The target is an HD domain-containing protein from Lachnospiraceae.

Target sequence: MKRIDQILSHPVFREQFALLQEAEKDRIFCRHTMEHFLDVARLMYIYNLEDQAGFSKEMIYATGLLHDIGRYEQMEKGTPHHLAGARLAERILTDCDFSLTEQKSILAAIRSHRVKDTAETPLFSRYLYRADKQSRNCLYCPARNACNWPEEKMNLTICY

Starting minibinder sequence: MLTAKERYKLLIEYKEKYGPQEFYKEFEGLPHYDDDISDEEYFRSVAEWLKENKPDFVEWLESQ

The two are predicted to dock like this:
């Protein structure tokens, strides 16, 4: 995936990812790691294949890699990460030759991924929201005993 | 004096000792973790809730 390699080497992506890893190095609850980003992308790709929705692999992986790119700015300045993330992602996607049509879908998904989706929410945006919720395994999480999430929100089974 | 993080660790040790069902009955309304805040912000929200809702428990923790 050529454009995904461009995202991974993009100076804004590299800087924001490195800052986020350093800021979260002592975080005991859900961290925002490369493993998390790739799990989200892989779940979205699985949903896409099962539904025969026809979204491109590069659109899906770009979305998984970029959906939390705004978290360091949220920590530093208080900007909501879905808004900061959309701004940063637009710059990266433009530089990595994503079309305006591709960017529209990716940025819409990023802007909405922290807001509960509805039946009117575009399918691609619903894939990101669902993948973000399903990407973590709570049953074997090292922080499970310390985690105060309600059991009905936890991922206590393997769904994918 | 205990930090918010140290108090949270002792709270979790208490939960482990007495079982989650009994713990959540006694501590109904305890703030849930939120992915949008830092661990420190979460620990402080729990510490504030305990101070307001379980002052005798807080005194017991500080005496440890």
């Amino acid at each position: 995936m050529k454009r995904i390699d461009q995202i991974l080497s993009h100076p804004v992506f590299r800087e924001q990812f490195a800052l986020l890893q350093e800021a979260e190095k002592d975080r005991i609850f859900c961290r925002h790691t490369m493993e998390h980003f790739l799990d989200v992308a892989r779940l979205m790709y699985i949903y896409n294949l099962e539904d025969q929705a026809g979204f491109s692999k590069e659109m899906i992986y770009a979305t998984g890699l970029l959906h939390d790119i705004g978290r360091y700015e949220q920590m530093e300045k208080g900007t909501p990460h879905h808004l900061a993330g959309a701004r940063l992602a637009e710059r990266i996607l433009t530089d990595c030759d994503f079309s305006l049509t591709e960017q529209k879908s990716i940025l819409a998904a990023i802007r909405s991924h922290r807001v509960k989706d509805t039946a009117e929410t575009p399918l691609f945006s619903r894939y990101l929201y669902r993948a973000d919720k399903q990407s973590r395994n709570c049953l074997y999480c090292p922080a499970r005993n310390a985690c105060n999430w309600p059991e009905e929100k936890m991922n206590l089974t393997i769904c994918y | 004096m205990l930090t918010a993080k140290e108090r949270y660790k002792l709270l979790i040790e208490y939960k482990e000792k007495y079982g989650p069902q009994e713990f959540y009955k006694e501590f109904e309304g305890l703030p849930h973790y939120d992915d949008d805040i830092s661990d420190e912000e979460y620990f402080r929200s729990v510490a504030e809730w305990l101070k307001e809702n379980k002052p005798d428990f807080v005194e017991w923790l500080e005496s440890q």

Nothing here is measured in a lab: the structures are computed, and each effect is judged from the predicted interface.

## Variant 1

Swap in Leu30→Met and Asp36→Glu and the binder is predicted to bind much like the start, which remains the working design. In the binder's loop, Leu30 rests against target Asn148, while Asp36 forms salt bridges with target Arg71 and Arg114. The variant cannot be placed reliably, but keeping one side chain hydrophobic and the other acidic may explain the tolerance.

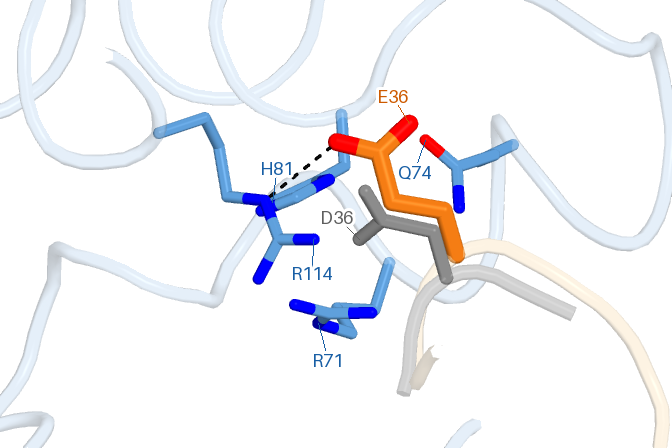
Asp36→Glu, with the old side chain gray, the new one orange, and target Arg71, Gln74, His81 and Arg114 blue. The close-ups each come from a single predicted structure, whose polar contacts are dashed; the discussion ignores those that don't recur across predictions.

## Variant 2

Adding Ile12→Arg and Asp39→Glu should weaken predicted binding. Ile12, in the binder's first helix, touches target Ala146; Asp39, in its third, hydrogen-bonds to the backbone of target Ile28. The new contacts are uncertain, but arginine may suit the small alanine poorly, or the longer glutamate may overshoot that backbone.

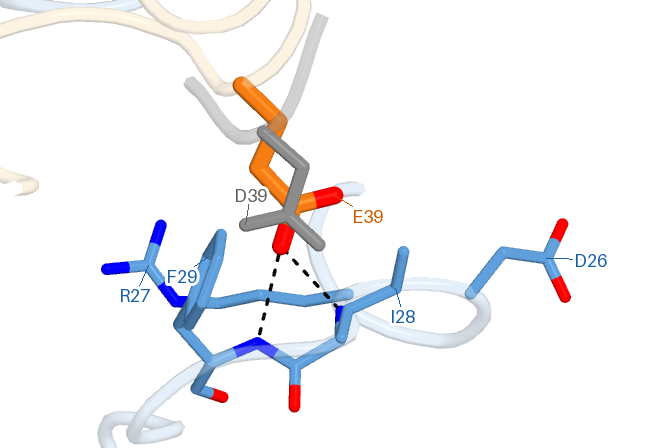
Asp39→Glu beside target Asp26, Arg27, Ile28 and Phe29.

## Variant 3

With the working design as the baseline, Tyr8→Leu, Lys15→Val and Asp35→Asn lower predicted affinity. Binder Tyr8 and Lys15 hydrogen-bond to the target backbone at Ala146 and Asn145, which leucine and valine side chains cannot do. Asparagine lacks the charge that pairs binder Asp35 with target Arg27 and Arg71. Any of these losses could matter, and no dependable structure emerges.

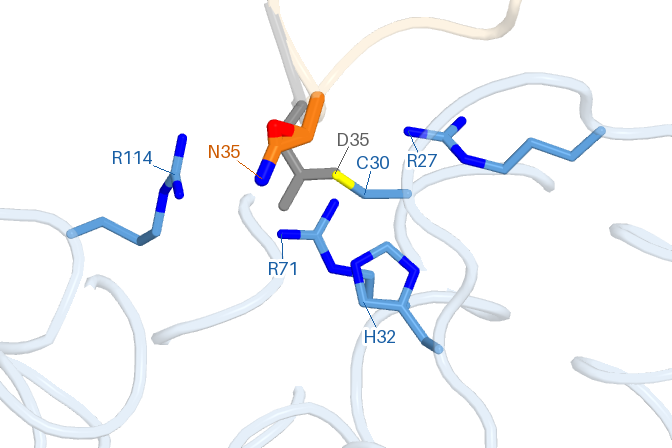
Asp35→Asn among target Arg27, His32, Arg71 and Arg114.

## Variant 4

The modelled interaction of the Ile12→Tyr, Lys15→Tyr and Glu16→Asn variant loses strength against the working design. All three positions lie on the binder's first helix, facing target Asn145 and Ala146. Two bulky rings may crowd this stretch, though their placement is unresolved.

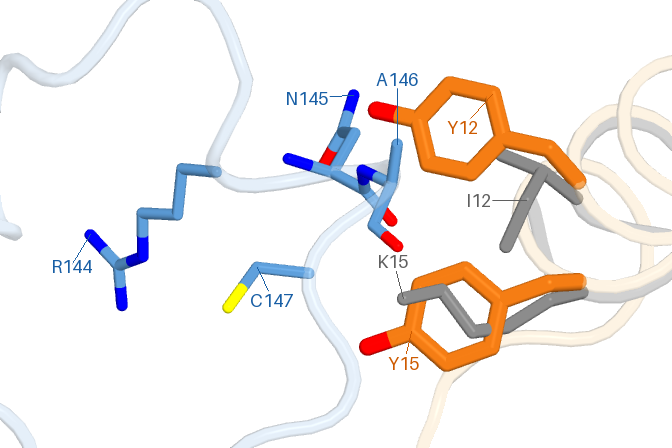
Lys15→Tyr and Ile12→Tyr laid onto the earlier design's pose, near target Asn145 and Ala146.

## Variant 5

Swap in Asp35→Ser and Tyr42→Val and the design ends up a weaker predicted binder, with no clear docking position. Serine removes a charge facing the target's arginines. In the binder's third helix, valine replaces a ring lying against target Phe29 and may be too short to reach it.

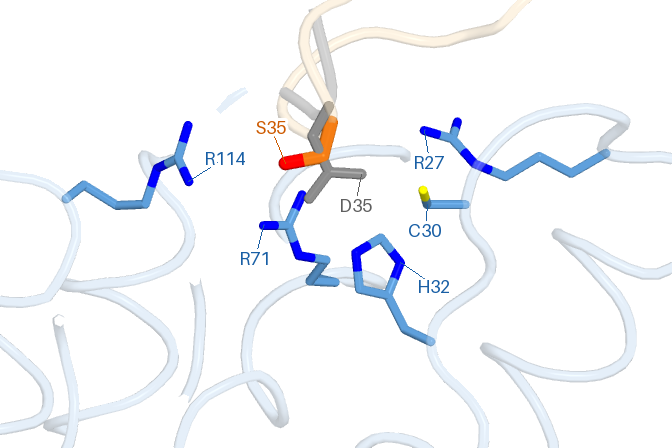
Asp35→Ser near target Arg27, Cys30, His32 and Arg71.

## Variant 6

Adding Ile12→Ser and Asp35→Ala is expected to make binding weaker. Serine offers target Ala146 less hydrophobic surface, and alanine cannot form salt bridges with target Arg27 and Arg71. The new arrangement is uncertain, and neither edit can be blamed alone.

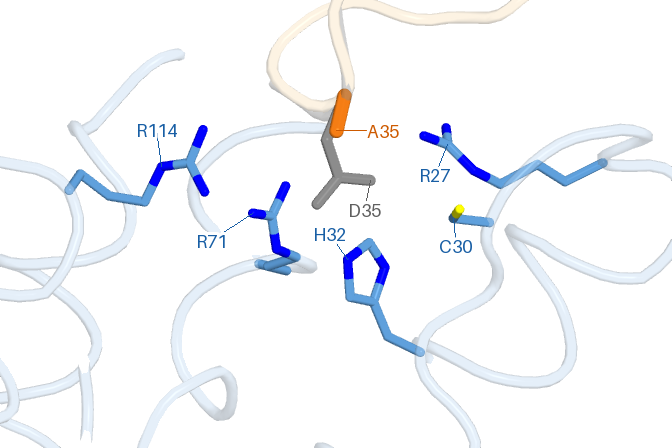
Asp35→Ala near target Arg27, Cys30, His32 and Arg71.

## Variant 7

Relative to the working design, Lys15→His and Asp36→Gln lower computed affinity. Glutamine resembles the glutamate tolerated in variant 1 but is neutral, suggesting that target Arg71 and Arg114 favor an acid here. Histidine might also fall short of the target's Asn145 backbone; there is no trustworthy structure to check.

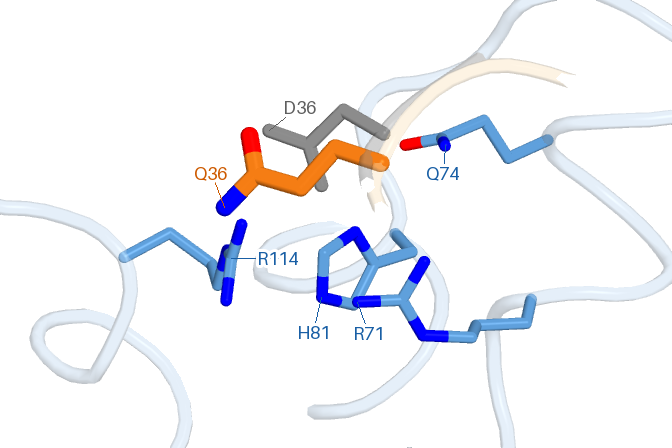
Asp36→Gln overlaid on the earlier design's pose, with target Arg71, Gln74, His81 and Arg114.

## Variant 8

The Glu16→Leu and His32→Asn variant roughly keeps the predicted binding strength of the working design, so it is not adopted. Binder Glu16 hydrogen-bonds to target Asn145, and binder His32 to the backbone of target Asn148. Although the new contacts are unknown, the first bond seems dispensable, and asparagine could preserve the second.

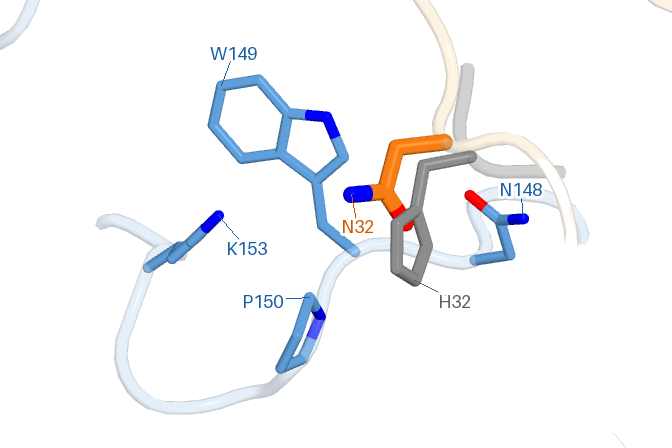
Binder His32→Asn beside target Asn148, Trp149 and Pro150.

## Variant 9

Swap in Tyr24→Leu and Tyr33→Ile and predicted binding ends up about the same; neither is kept. Position 24, in the binder's second helix, loses its contact with target Asn148. In the loop, Ile33 gives up tyrosine's hydrogen bonds to target Arg27 and Trp149 but nestles against target Phe29, Cys147 and Trp149. Hydrophobic packing may offset the losses.

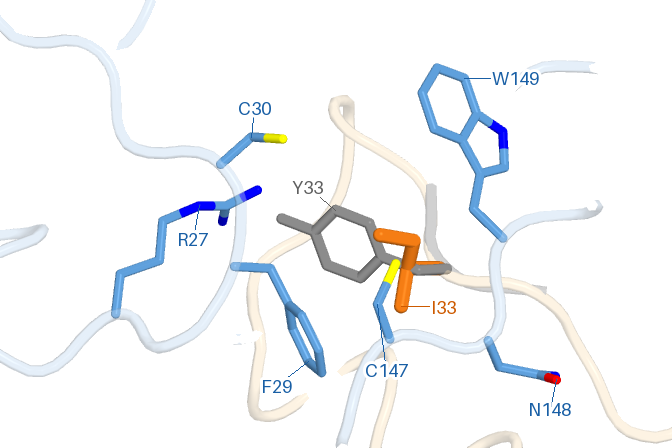
Tyr33→Ile among target Arg27, Phe29, Cys147 and Trp149.

## Variant 10

Adding Asp35→Ser and Tyr42→Phe should make little difference to predicted binding, and the working design stands. The geometry is unresolved, but this variant differs from variant 5 only at binder position 42. Phenylalanine therefore serves better there than valine, plausibly because its ring still meets target Phe29. The binder can also apparently manage without a charge at 35.

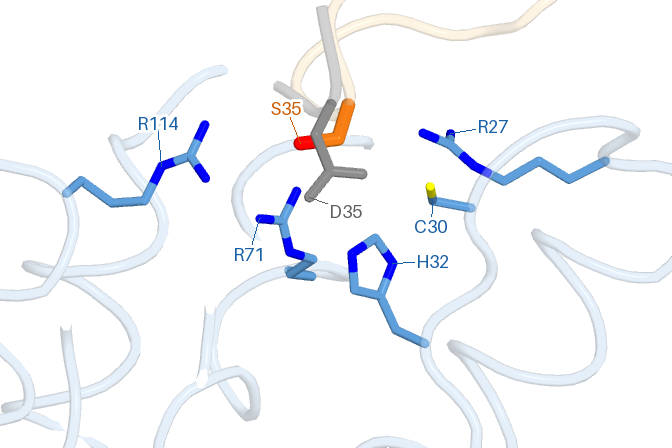
Asp35→Ser with target Arg27, His32, Arg71 and Arg114.

## Variant 11

Against the working design, Arg7→Ile, Tyr18→Lys and Leu30→Met keep computed affinity near baseline and are set aside. Binder positions 7 and 18 make no lasting target contact before or after, and Met30 touches target Asn148 as leucine does. Binder Tyr8 and Lys15 gain hydrogen bonds to that asparagine, while binder Pro31 and Asp35 lose some polar contacts, perhaps an even trade.

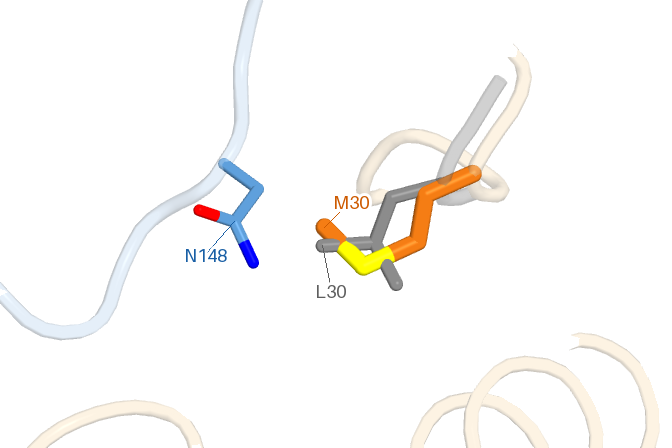
Leu30→Met beside target Asn148.

## Variant 12

The modelled interaction of the Lys15→Ser, His32→Met and Asp36→His variant loses strength against the working design, and its placement is uncertain. Serine shortens the reach toward target Asn145, methionine cannot donate a hydrogen bond to target Asn148, and histidine offers the target's arginines no negative charge. As in variant 7, binder positions 15 and 36 change together, so their effects cannot be separated.

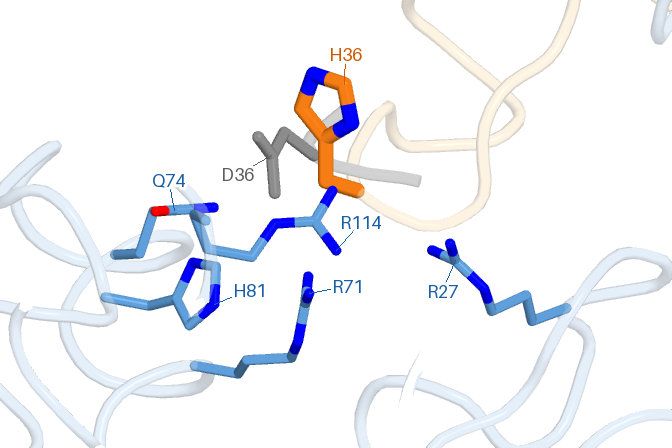
Asp36→His laid onto the earlier design's pose, near target Arg71, Gln74 and Arg114.

## Variant 13

Swap in Tyr24→His and Tyr42→Phe and the design ends up a stronger predicted binder. Both edits enter the working design. Binder His24 lies against target Pro150 instead of Asn148, while Phe42 keeps target Phe29 and also reaches Asn148. Binder Tyr8 and Tyr33 gain hydrogen bonds to that asparagine, although other contacts go, including the salt bridge from binder Asp35 to target Arg27. A better fit around target Asn148 and Pro150 may explain the gain, but neither edit is tested alone.

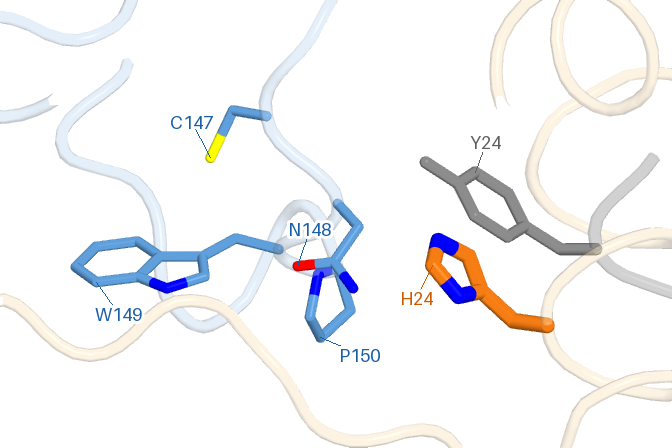
Tyr24→His beside target Cys147, Asn148, Trp149 and Pro150.

## Variant 14

Adding Ile12→Val and Asp35→Leu to the new working design is expected to weaken binding. Binder Val12 still touches target Ala146. Leu35 meets target Cys30 and Trp149, but gives up hydrogen bonds to target Arg27 and His32 and salt bridges to Arg71 and Arg114. Binder Tyr8, Lys15 and His24 also lose contacts, suggesting that the disturbance spreads across the interface.

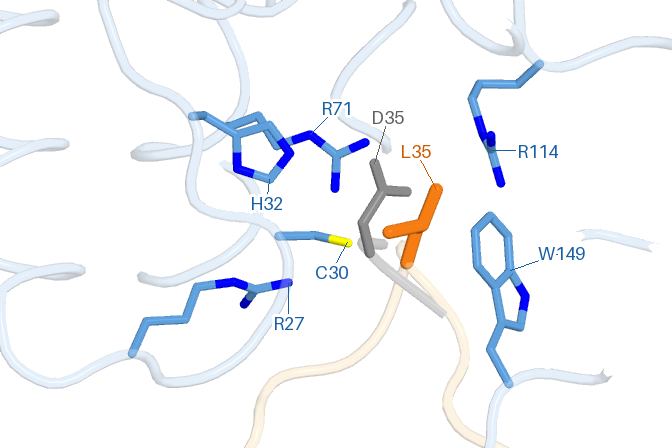
Asp35→Leu among target Arg27, Cys30, His32, Arg71 and Trp149.

## Variant 15

With the working design as the baseline, Tyr33→Pro and Asp35→Pro raise predicted affinity, and both are carried forward. Binder Pro33 drops hydrogen bonds to target Arg27 and Asn148 but fits against Phe29, Cys147 and Trp149. Pro35 gives up the salt bridges and touches target Cys30, while its backbone hydrogen-bonds to target Arg27, His32 and Arg71. Nearby, binder His32 and Asp34 gain hydrogen bonds to target Asn148 and Arg27, respectively.

Proline restricts backbone motion, so the pair may hold the loop in a shape that suits the target. At binder position 35, shape may matter more than charge.

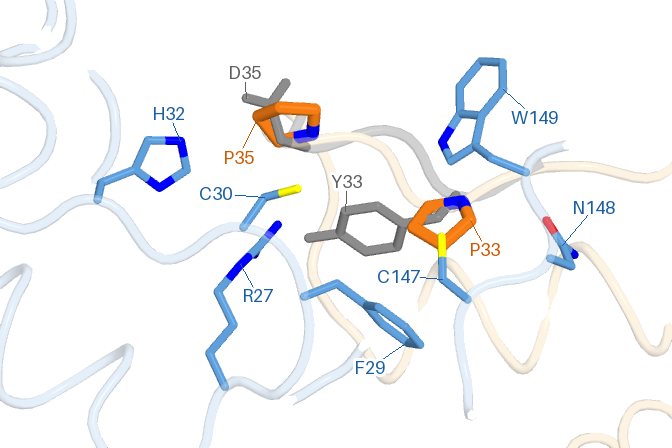
Asp35→Pro and Tyr33→Pro with target Arg27, Phe29, Cys30, His32 and Trp149.

## Variant 16

The modelled interaction of the His24→Met, Asp36→Tyr and Asp39→Ile variant loses a great deal of strength, leaving no reliable bound structure. The edits remove the ring against target Pro150, the acid paired with target Arg71 and Arg114, and the acid bonded to the backbone of target Ile28 and Phe29. Losing both polar anchors is a plausible cause.

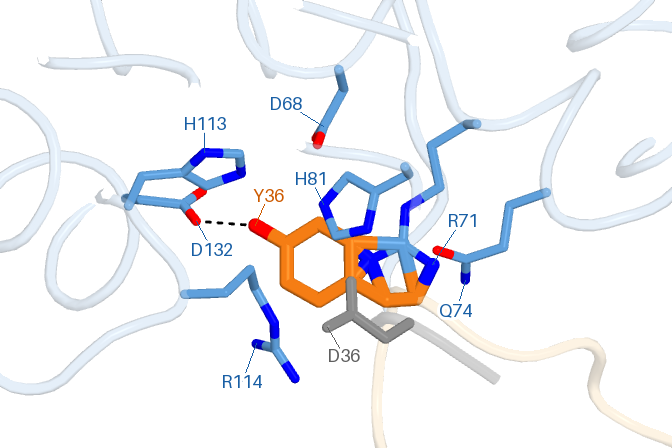
Asp36→Tyr among target Arg71, Gln74, His81 and Arg114.

## Variant 17

Swap in Glu16→His, Tyr18→Val and Leu30→Ile and predicted binding ends up stronger, making this the working design. Binder Glu16 only grazes target Asn145, whereas His16 rests against it and hydrogen-bonds to its backbone. Binder position 18 still has no stable target contact, and Ile30 touches target Asn148 more lightly than leucine does. The contacts point toward histidine, but the gain belongs to the three edits together.

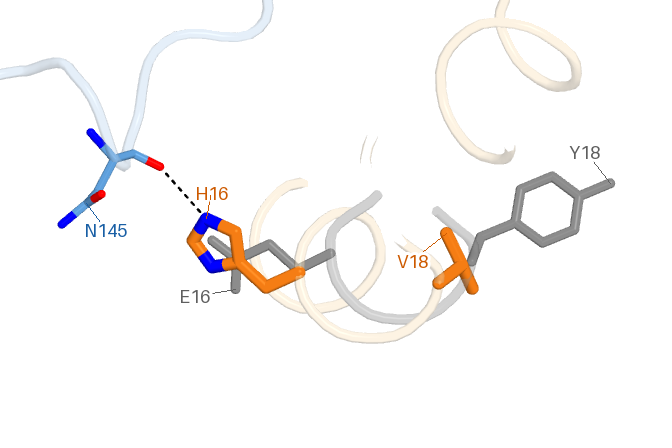
Glu16→His and Tyr18→Val, shown with target Asn145.

## Variant 18

Adding Asp36→Ser and Asp39→Tyr should make predicted binding far weaker. The new contacts cannot be assigned, but serine cannot form salt bridges with target Arg71 and Arg114, and tyrosine is probably too large to replace aspartate against the backbone of target Ile28 and Phe29. As in variant 16, a large loss accompanies removal of both acids.

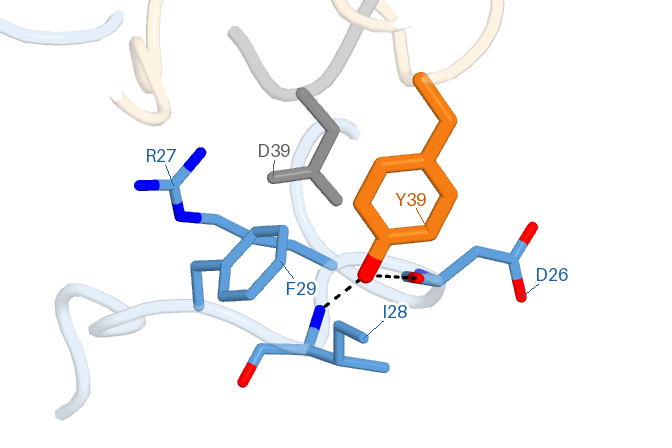
Asp39→Tyr beside target Asp26, Arg27, Ile28 and Phe29.

## What the predictions favor

The overall best is variant 17, predicted to bind far better than the start, with a confidently modelled interface. It carries Glu16→His, Tyr18→Val, Tyr24→His, Leu30→Ile, Tyr33→Pro, Asp35→Pro and Tyr42→Phe.

Final sequence: MLTAKERYKLLIEYKHKVGPQEFHKEFEGIPHPDPDISDEEFFRSVAEWLKENKPDFVEWLESQ

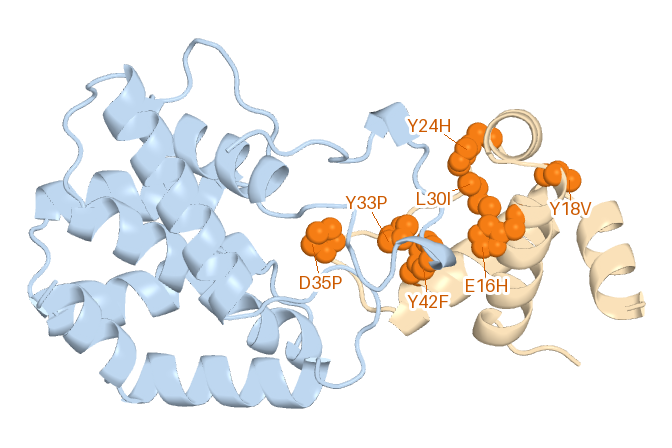
The final complex, with the target pale blue, the binder pale orange and side chains that differ from the start as orange spheres.

The predictions favor an acid at binder position 36, facing target Arg71 and Arg114, and a short aspartate at 39 for the backbone of target Ile28 and Phe29. They favor prolines together at 33 and 35, in a loop that hydrogen-bonds through its backbone, and aromatic rings at 42 and the unvaried 43 against target Phe29. Along target Asn145 to Pro150, the preferred binder offers hydrogen bonds from Tyr8, Lys15, His16 and His32, with packing from Ile12 and His24.

Above all, the predictions argue against removing the binder's acids at 36 and 39 together. They also disfavor valine at 42. Every variant replacing binder Ile12 or Lys15 fares worse, so both are best kept, though neither is ever changed alone.